Side-chain swaps in a minibinder against a Bacillaceae AAA ATPase

The surface this binder covers is a long helical face of an AAA ATPase from Bacillaceae. A stripe of hydrophobic side chains runs along it, bordered by polar and charged ones. The sequence used here may be just one domain of the protein.

Target sequence: MTKEMMEDLLRSVTKLLEEINELQTKSKQMDELFLSLEIRANNIELTLNGLQQNVVRLDQRIATVVERQLEKSTNKFLSQGIIQ

The binder has 71 residues, arranged as two helices joined by a loop.

Starting sequence: SLREQVRENAAAGRRLYRRGIRLAEFIPRNMPGGDELADALYRAAERARSIARDIYEEKGAELRRLERLAS

The predicted pose of the binder on its target:
Amino acid sequence: MTKEMMEDLLRSVTKLLEEINELQTKSKQMDELFLSLEIRANNIELTLNGLQQNVVRLDQRIATVVERQLEKSTNKFLSQGIIQ
Amino acid sequence: SLREQVRENAAAGRRLYRRGIRLAEFIPRNMPGGDELADALYRAAERARSIARDIYEEKGAELRRLERLAS
């Protein structure tokens, strides 16, 4: 093996090891991105659950108002029928 | 995009694996230290393949899970 062939070989080995290390770093960066996305998805889920609960509470309040209006109208009708 | 990063980096790892194997097979066995250098190159190649497998299998699966949640 010539001196030039040995130098080229060692350069190729060094470059390979550097590129493998760079790939490992990119893999770790992808892990951080996945973790960030998971945290954001969880926060969105918590927000949606809270909104769903607020909608349920609003629907209950609307149902109460409607029930009271029906009772008021029914009592007015009954009062009129009693006099007549 | 993250899908593109998974695909490209897994492919890069497989290319590095093949380069490591080719370099290891190039080493003259009659060279002093040749067996040790070839063994080190086989180990580096296996490291590249392990990284590629992790990216393709584990990160790819996680990506598909997140994509289903977004659809």
């Amino acid at each position: 093996m010539t001196k030039e062939m040995m130098e080229d070989l060692l350069r190729s080995v060094t470059k390979l090891l550097e590129e493998i290390n760079e790939l490992q770093t990119k893999s770790k960066q992808m892990d951080e991105l996945f973790l960030s996305l998971e945290i954001r998805a969880n926060n969105i889920e918590l927000t949606l659950n809270g909104l769903q609960q607020n909608v349920v509470r609003l629907d209950q309040r609307i149902a109460t108002v409607v029930e009271r209006q029906l009772e008021k109208s029914t009592n007015k009708f009954l009062s009129q029928g009693i006099i007549q | 995009s993250l899908r593109e990063q998974v695909r490209e980096n897994a492919a890069a790892g497989r290319r590095l694996y093949r380069r490591g194997i080719r370099l290891a097979e190039f080493i003259p066995r009659n060279m002093p230290g040749g067996d040790e250098l070839a063994d080190a190159l086989y180990r580096a190649a296996e490291r590249a393949r392990s990284i590629a497998r992790d990216i393709y299998e584990e990160k790819g699966a996680e990506l598909r899970r997140l994509e289903r949640l977004a659809s």

All structures and all effects on binding described here come from computational prediction, not from laboratory measurement. Each variant is made from the best design so far, called the template, and is compared with it.

1. Predicted affinity for R19N+L23A: a large decline from the template. In the binder's first helix, Arg19 forms a salt bridge with target Glu19 and lies against target Leu16, while Leu23 rests on target Ser12. Asparagine has no charge and alanine little reach, so both interactions are plausibly lost. The variant cannot be placed reliably on the target, and the effects of the two swaps cannot be separated.

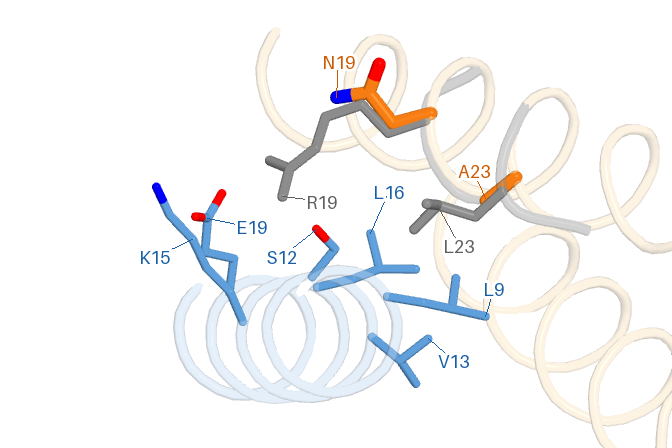
R19N+L23A laid onto the template's pose near target Ser12, Leu16 and Glu19, with old side chains gray, new ones orange and target residues blue. In every panel, a dashed line is a polar contact in that particular model; the description keeps to bonds found in a majority of the models.

2. Looking at L16I+L63I, the computed binding verdict is strongly unfavorable. Binder Leu16, in the first helix, nestles among target Leu16, Glu19, Ile20 and Leu23, and binder Leu63, in the second, meets target Phe34. No dependable binding geometry emerges after the swaps. Isoleucine is as large as leucine but branches next to the backbone, so the problem may be shape at either site or both.

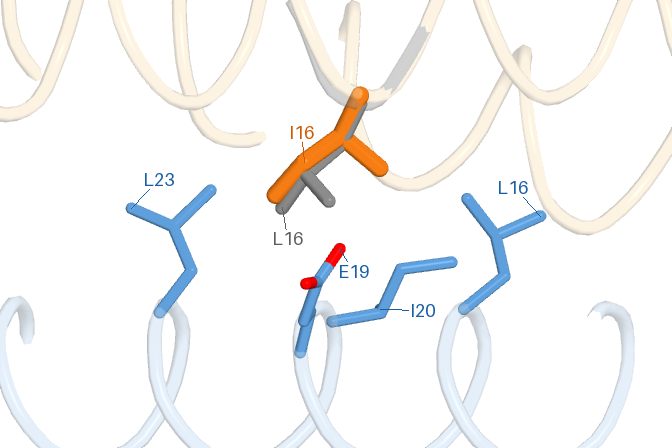
L16I beside target Leu16, Glu19, Ile20 and Leu23.

3. L23P is predicted to impair binding severely. Binder Leu23 contacts target Ser12 in the template, whereas the proline variant finds no convincing position. Proline lacks the backbone hydrogen that a helix needs for its hydrogen bonds, so it may distort the first helix as well as remove a packing side chain.

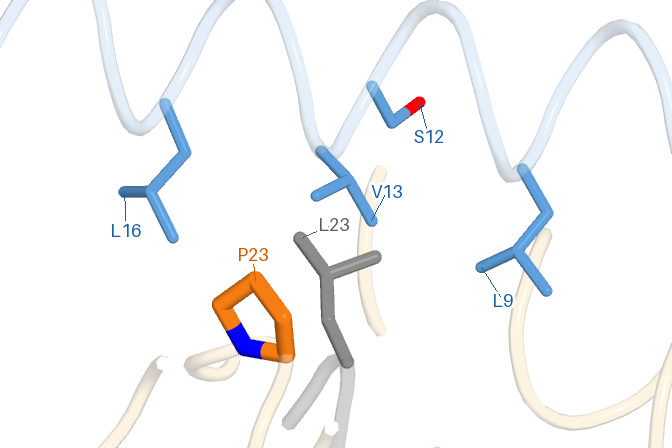
L23P laid onto the template's pose near target Leu9, Ser12, Val13 and Leu16.

4. Modelled affinity for Q5E+L23M: a steep drop from the template. Both sites lie in the binder's first helix, where Gln5 only grazes target Met30 and Leu33, and Leu23 sits against target Ser12. The new contacts are too uncertain to read. Flexible methionine may be a poor substitute for leucine, or the added negative charge may be unwelcome on an acidic target.

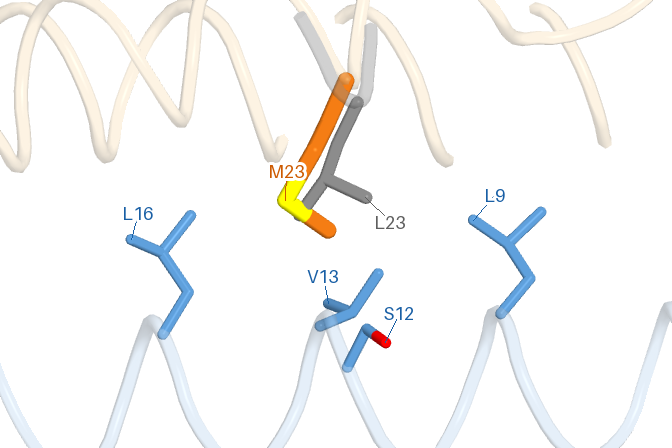
L23M with target Leu9, Ser12, Val13 and Leu16.

5. For I51V, the predicted verdict on binding is unfavorable. Binder Ile51, midway along the second helix, presses against target Leu23 and Gln24. Valine keeps the branching but is one carbon smaller, and the complex is no longer modelled with confidence. Because this swap stands alone, it suggests that the site needs isoleucine's full reach.

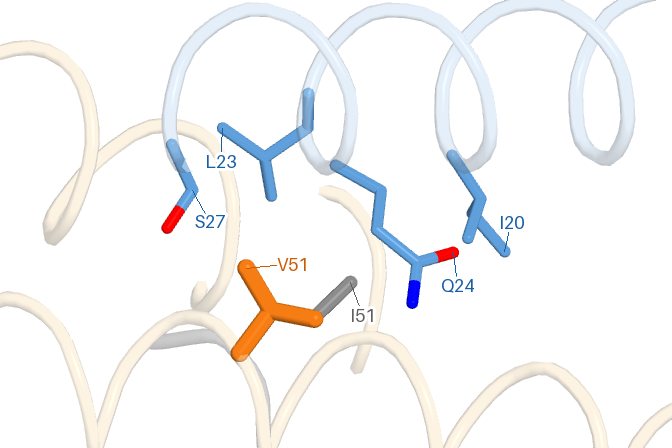
I51V among target Ile20, Leu23, Gln24 and Ser27.

6. K59V is expected to weaken binding. Lys59, in the binder's second helix, lays its chain along target Ser27, Met30 and Phe34, hydrogen-bonds to that serine and forms a salt bridge with target Asp31. The valine variant has no well-defined placement. A short, nonpolar side chain can make neither polar interaction, which probably accounts for the loss.

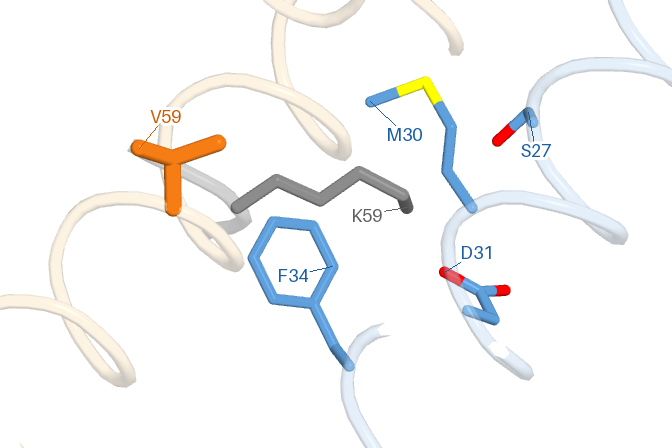
K59V facing target Ser27, Met30, Asp31 and Phe34.

7. Computed affinity for I51V+K59R: a decline from the template. The swaps alter the second helix where it meets target Leu23 and Gln24 and where it pairs with target Asp31, and the resulting arrangement is uncertain. Arginine could in principle keep the salt bridge. Since I51V is unfavorable by itself, we learn only that arginine does not rescue it.

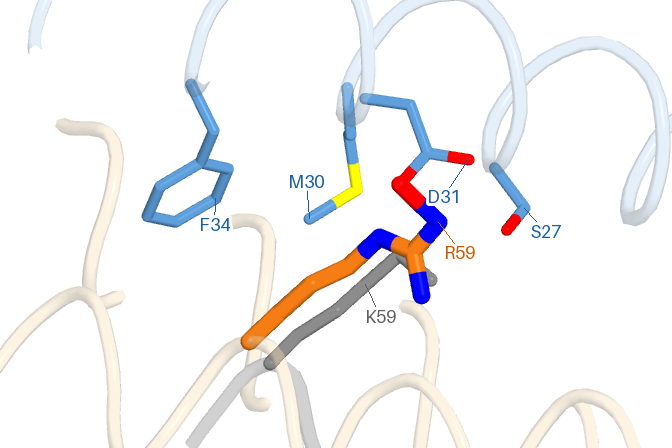
K59R facing target Ser27, Met30, Asp31 and Phe34.

8. Looking at L41R, the modelled binding verdict is strongly unfavorable. Binder Leu41, early in the second helix, makes a hydrophobic contact with target Val13. With arginine there, no trustworthy complex is obtained. A likely reason is the cost of pushing a long, charged group out of water and onto a greasy patch.

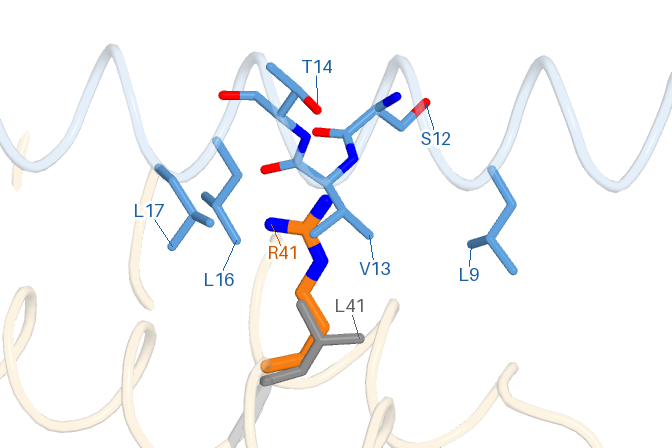
L41R laid onto the template's pose near target Leu9, Val13, Leu16 and Leu17.

9. I51V+L66I is predicted to impair binding. In the binder's second helix, Ile51 touches target Leu23 and Gln24, and Leu66 covers target Phe34 and Leu37. Where the replacements would sit is unresolved. I51V could explain the decline unaided, so the effect of L66I remains open.

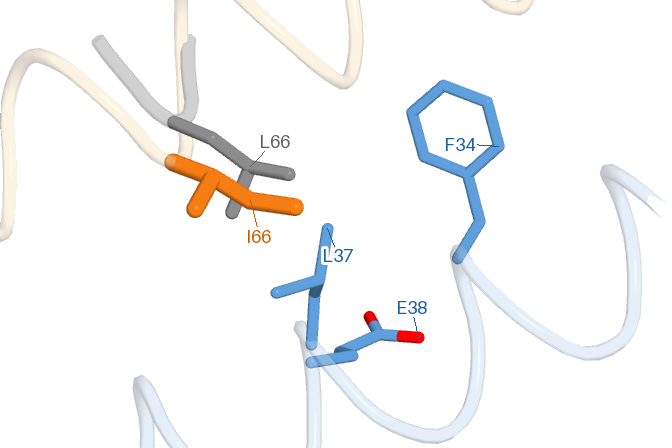
L66I next to target Phe34, Leu37 and Glu38.

10. Predicted affinity for I27V+A40F: an improvement over the template. Ala40, in the binder's second helix, has no lasting contact with the target, but Phe40 reaches target Leu17. In the binder's loop, Ile27 only brushes target Leu9, whereas Val27 settles against it, as does neighboring binder Phe26. The gain probably comes from covering more hydrophobic surface, although neither swap can be credited alone. This variant becomes the template.

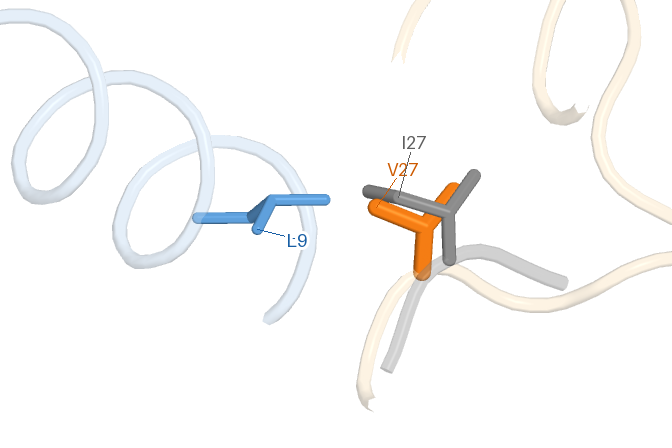
I27V beside target Leu9.

11. For L69R, the computed binding verdict is favorable. Leu69, near the end of the binder's second helix, hardly reaches target Ala41. Arg69 lies against that alanine, hydrogen-bonds to target Asn42 and forms a salt bridge with target Glu45. Elsewhere, binder Asn9 gains contact with target Lys26. This end of the site is polar and acidic, which appears to suit a long, positive side chain. L69R is carried forward with I27V+A40F.

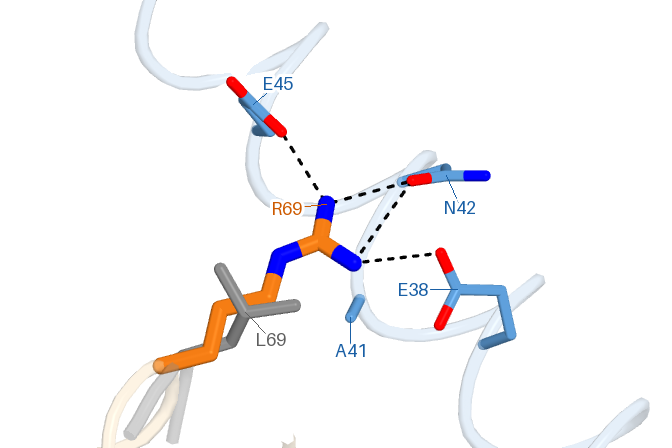
L69R with target Glu38, Ala41, Asn42 and Glu45.

12. L2Y+L16I is expected to weaken binding. At the start of the binder's first helix, Leu2 contacts target Met30, Leu33 and Phe34, while Tyr2 shifts to target Leu33 and Leu37. Binder Ile16 keeps target Glu19, Ile20 and Leu23 but loses target Leu16. Other contacts come and go, and the hydrogen bond from binder Arg47 to target Asn21 disappears. One or both swaps may be changing how the helices seat.

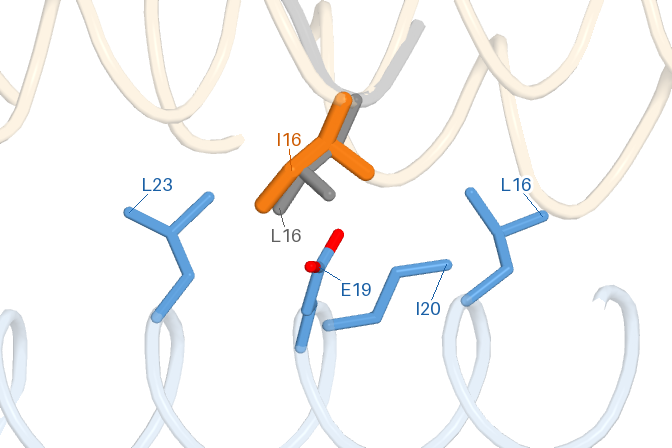
L16I among target Leu16, Glu19, Ile20 and Leu23.

13. Modelled affinity for L16H+R65N: no real departure from the template. Binder His16 still meets target Leu16, Glu19 and Ile20, giving up only target Leu23. Binder position 65, in the second helix, has no stable contact before or after. Histidine, like leucine, branches farther from the backbone than isoleucine does, which may be why it is accommodated. Neither swap is kept.

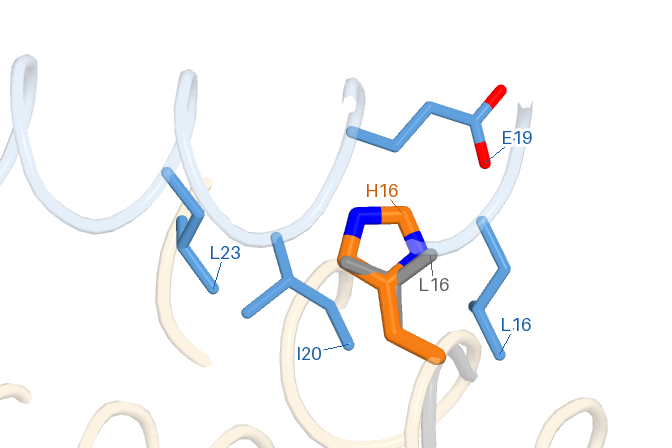
L16H among target Leu16, Glu19, Ile20 and Leu23.

14. Looking at R3E+R69L, the predicted binding verdict is strongly unfavorable. Returning binder position 69 to leucine removes the bonds to target Asn42 and Glu45 and leaves a glancing touch on target Ala41. Binder position 3, in the first helix, makes no persistent contact either way, yet nearby Gln5 and Asn9 lose target Met30, and Asn9 also loses target Lys26. Losing Arg69 probably explains much of the fall, and the charge reversal may add to it indirectly.

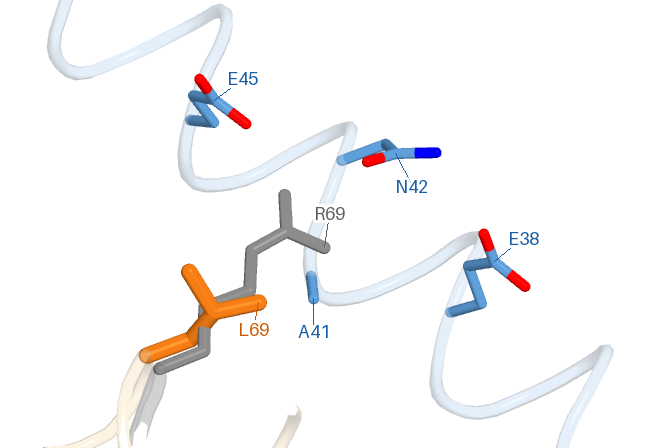
R69L with target Glu38, Ala41, Asn42 and Glu45.

15. M31A is predicted to make little difference to binding. Met31, in the binder's loop, leans on target Met6, and alanine lets that contact go. A contact seen in a model can apparently contribute very little. The template is unchanged.

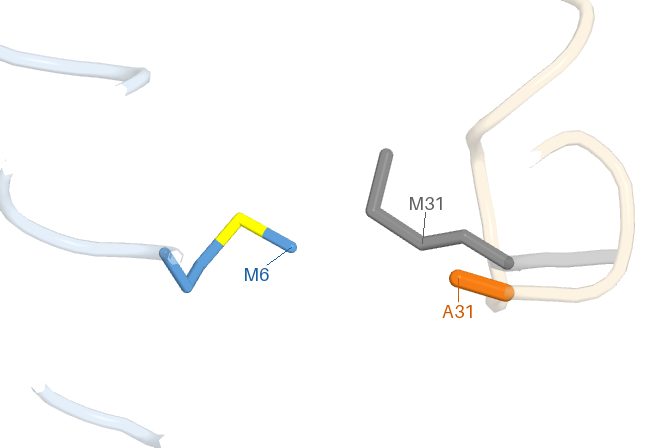
M31A near target Met6.

16. Computed affinity for R19G+L23H: a large decline from the template. Binder Arg19 pairs with target Glu19, and binder Leu23 in this template touches target Ser12 and Leu16. The variant cannot be positioned with any certainty. Glycine removes the charge and may loosen the first helix, while histidine brings a polar ring to a packing site, and either could be responsible.

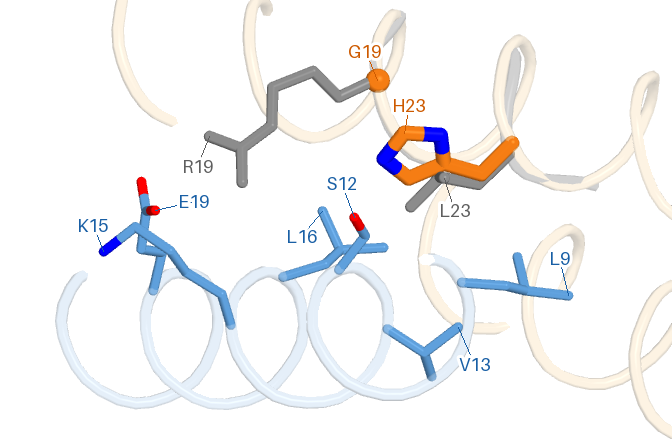
R19G+L23H laid onto the template's pose near target Ser12, Leu16 and Glu19.

17. For Q5I+M31S, the modelled binding verdict is neutral. In the template, binder Gln5 rests on target Met30, which Ile5 only skims, and Ser31 in the binder's loop gives up target Met6. Binder Leu2, Val6 and Asn9 lose some packing, while binder Ile55 gains target Leu23 and Met30. These shifts may offset one another or simply matter little. The swaps are not carried forward.

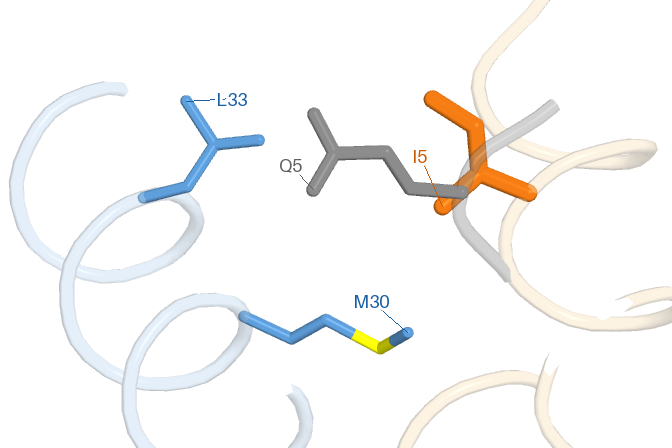
Q5I beside target Met30 and Leu33.

18. I51F is expected to impair binding greatly. Binder Phe51 contacts target Leu23 and Gln24, just as isoleucine does. Binder Ile55 moves from target Ser27 to Met30, and binder Val6 loses that methionine. These modest changes do not explain so large a loss, though the ring may be too bulky for close packing. Together with I51V, the result suggests a narrow tolerance for size.

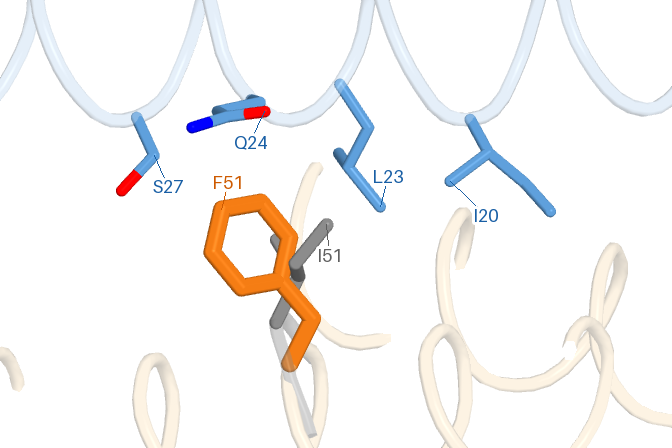
I51F among target Ile20, Leu23, Gln24 and Ser27.

The best design overall is variant 11, which carries I27V+A40F+L69R. It is predicted to bind far better than the starting design, and its interface is modelled with moderate confidence.

Final sequence: SLREQVRENAAAGRRLYRRGIRLAEFVPRNMPGGDELADFLYRAAERARSIARDIYEEKGAELRRLERRAS

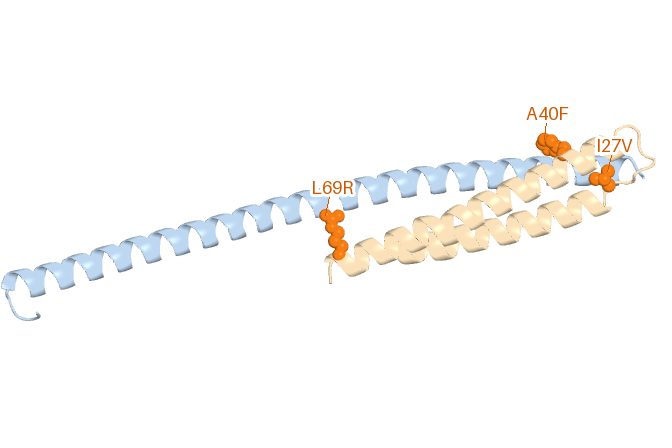
The whole final complex, with the target pale blue, the binder pale orange and the side chains of I27V+A40F+L69R as orange spheres.

The predictions favor a binder that covers this target's hydrophobic stripe with closely fitting nonpolar side chains. Binder position 51 prefers isoleucine to both a smaller and a larger residue, and position 41 prefers leucine to arginine. Binder Leu23 is worth keeping, since every variant that replaces it fares much worse, though only proline is tested alone. Binder Val27 and Phe40, as a pair, extend coverage to target Leu9 and Leu17.

Along the acidic border, the predictions favor long, positive side chains: binder Lys59 for target Asp31, binder Arg69 for target Glu45 and, less certainly, binder Arg19 for target Glu19. Binder positions 31 and 65 appear permissive, and position 16 accepts histidine, whereas both variants with isoleucine there decline, each with another swap present. The changes to avoid are proline within the first helix, charge on the hydrophobic patch around target Val13, a change of size at binder position 51, and the loss of the flanking salt bridges.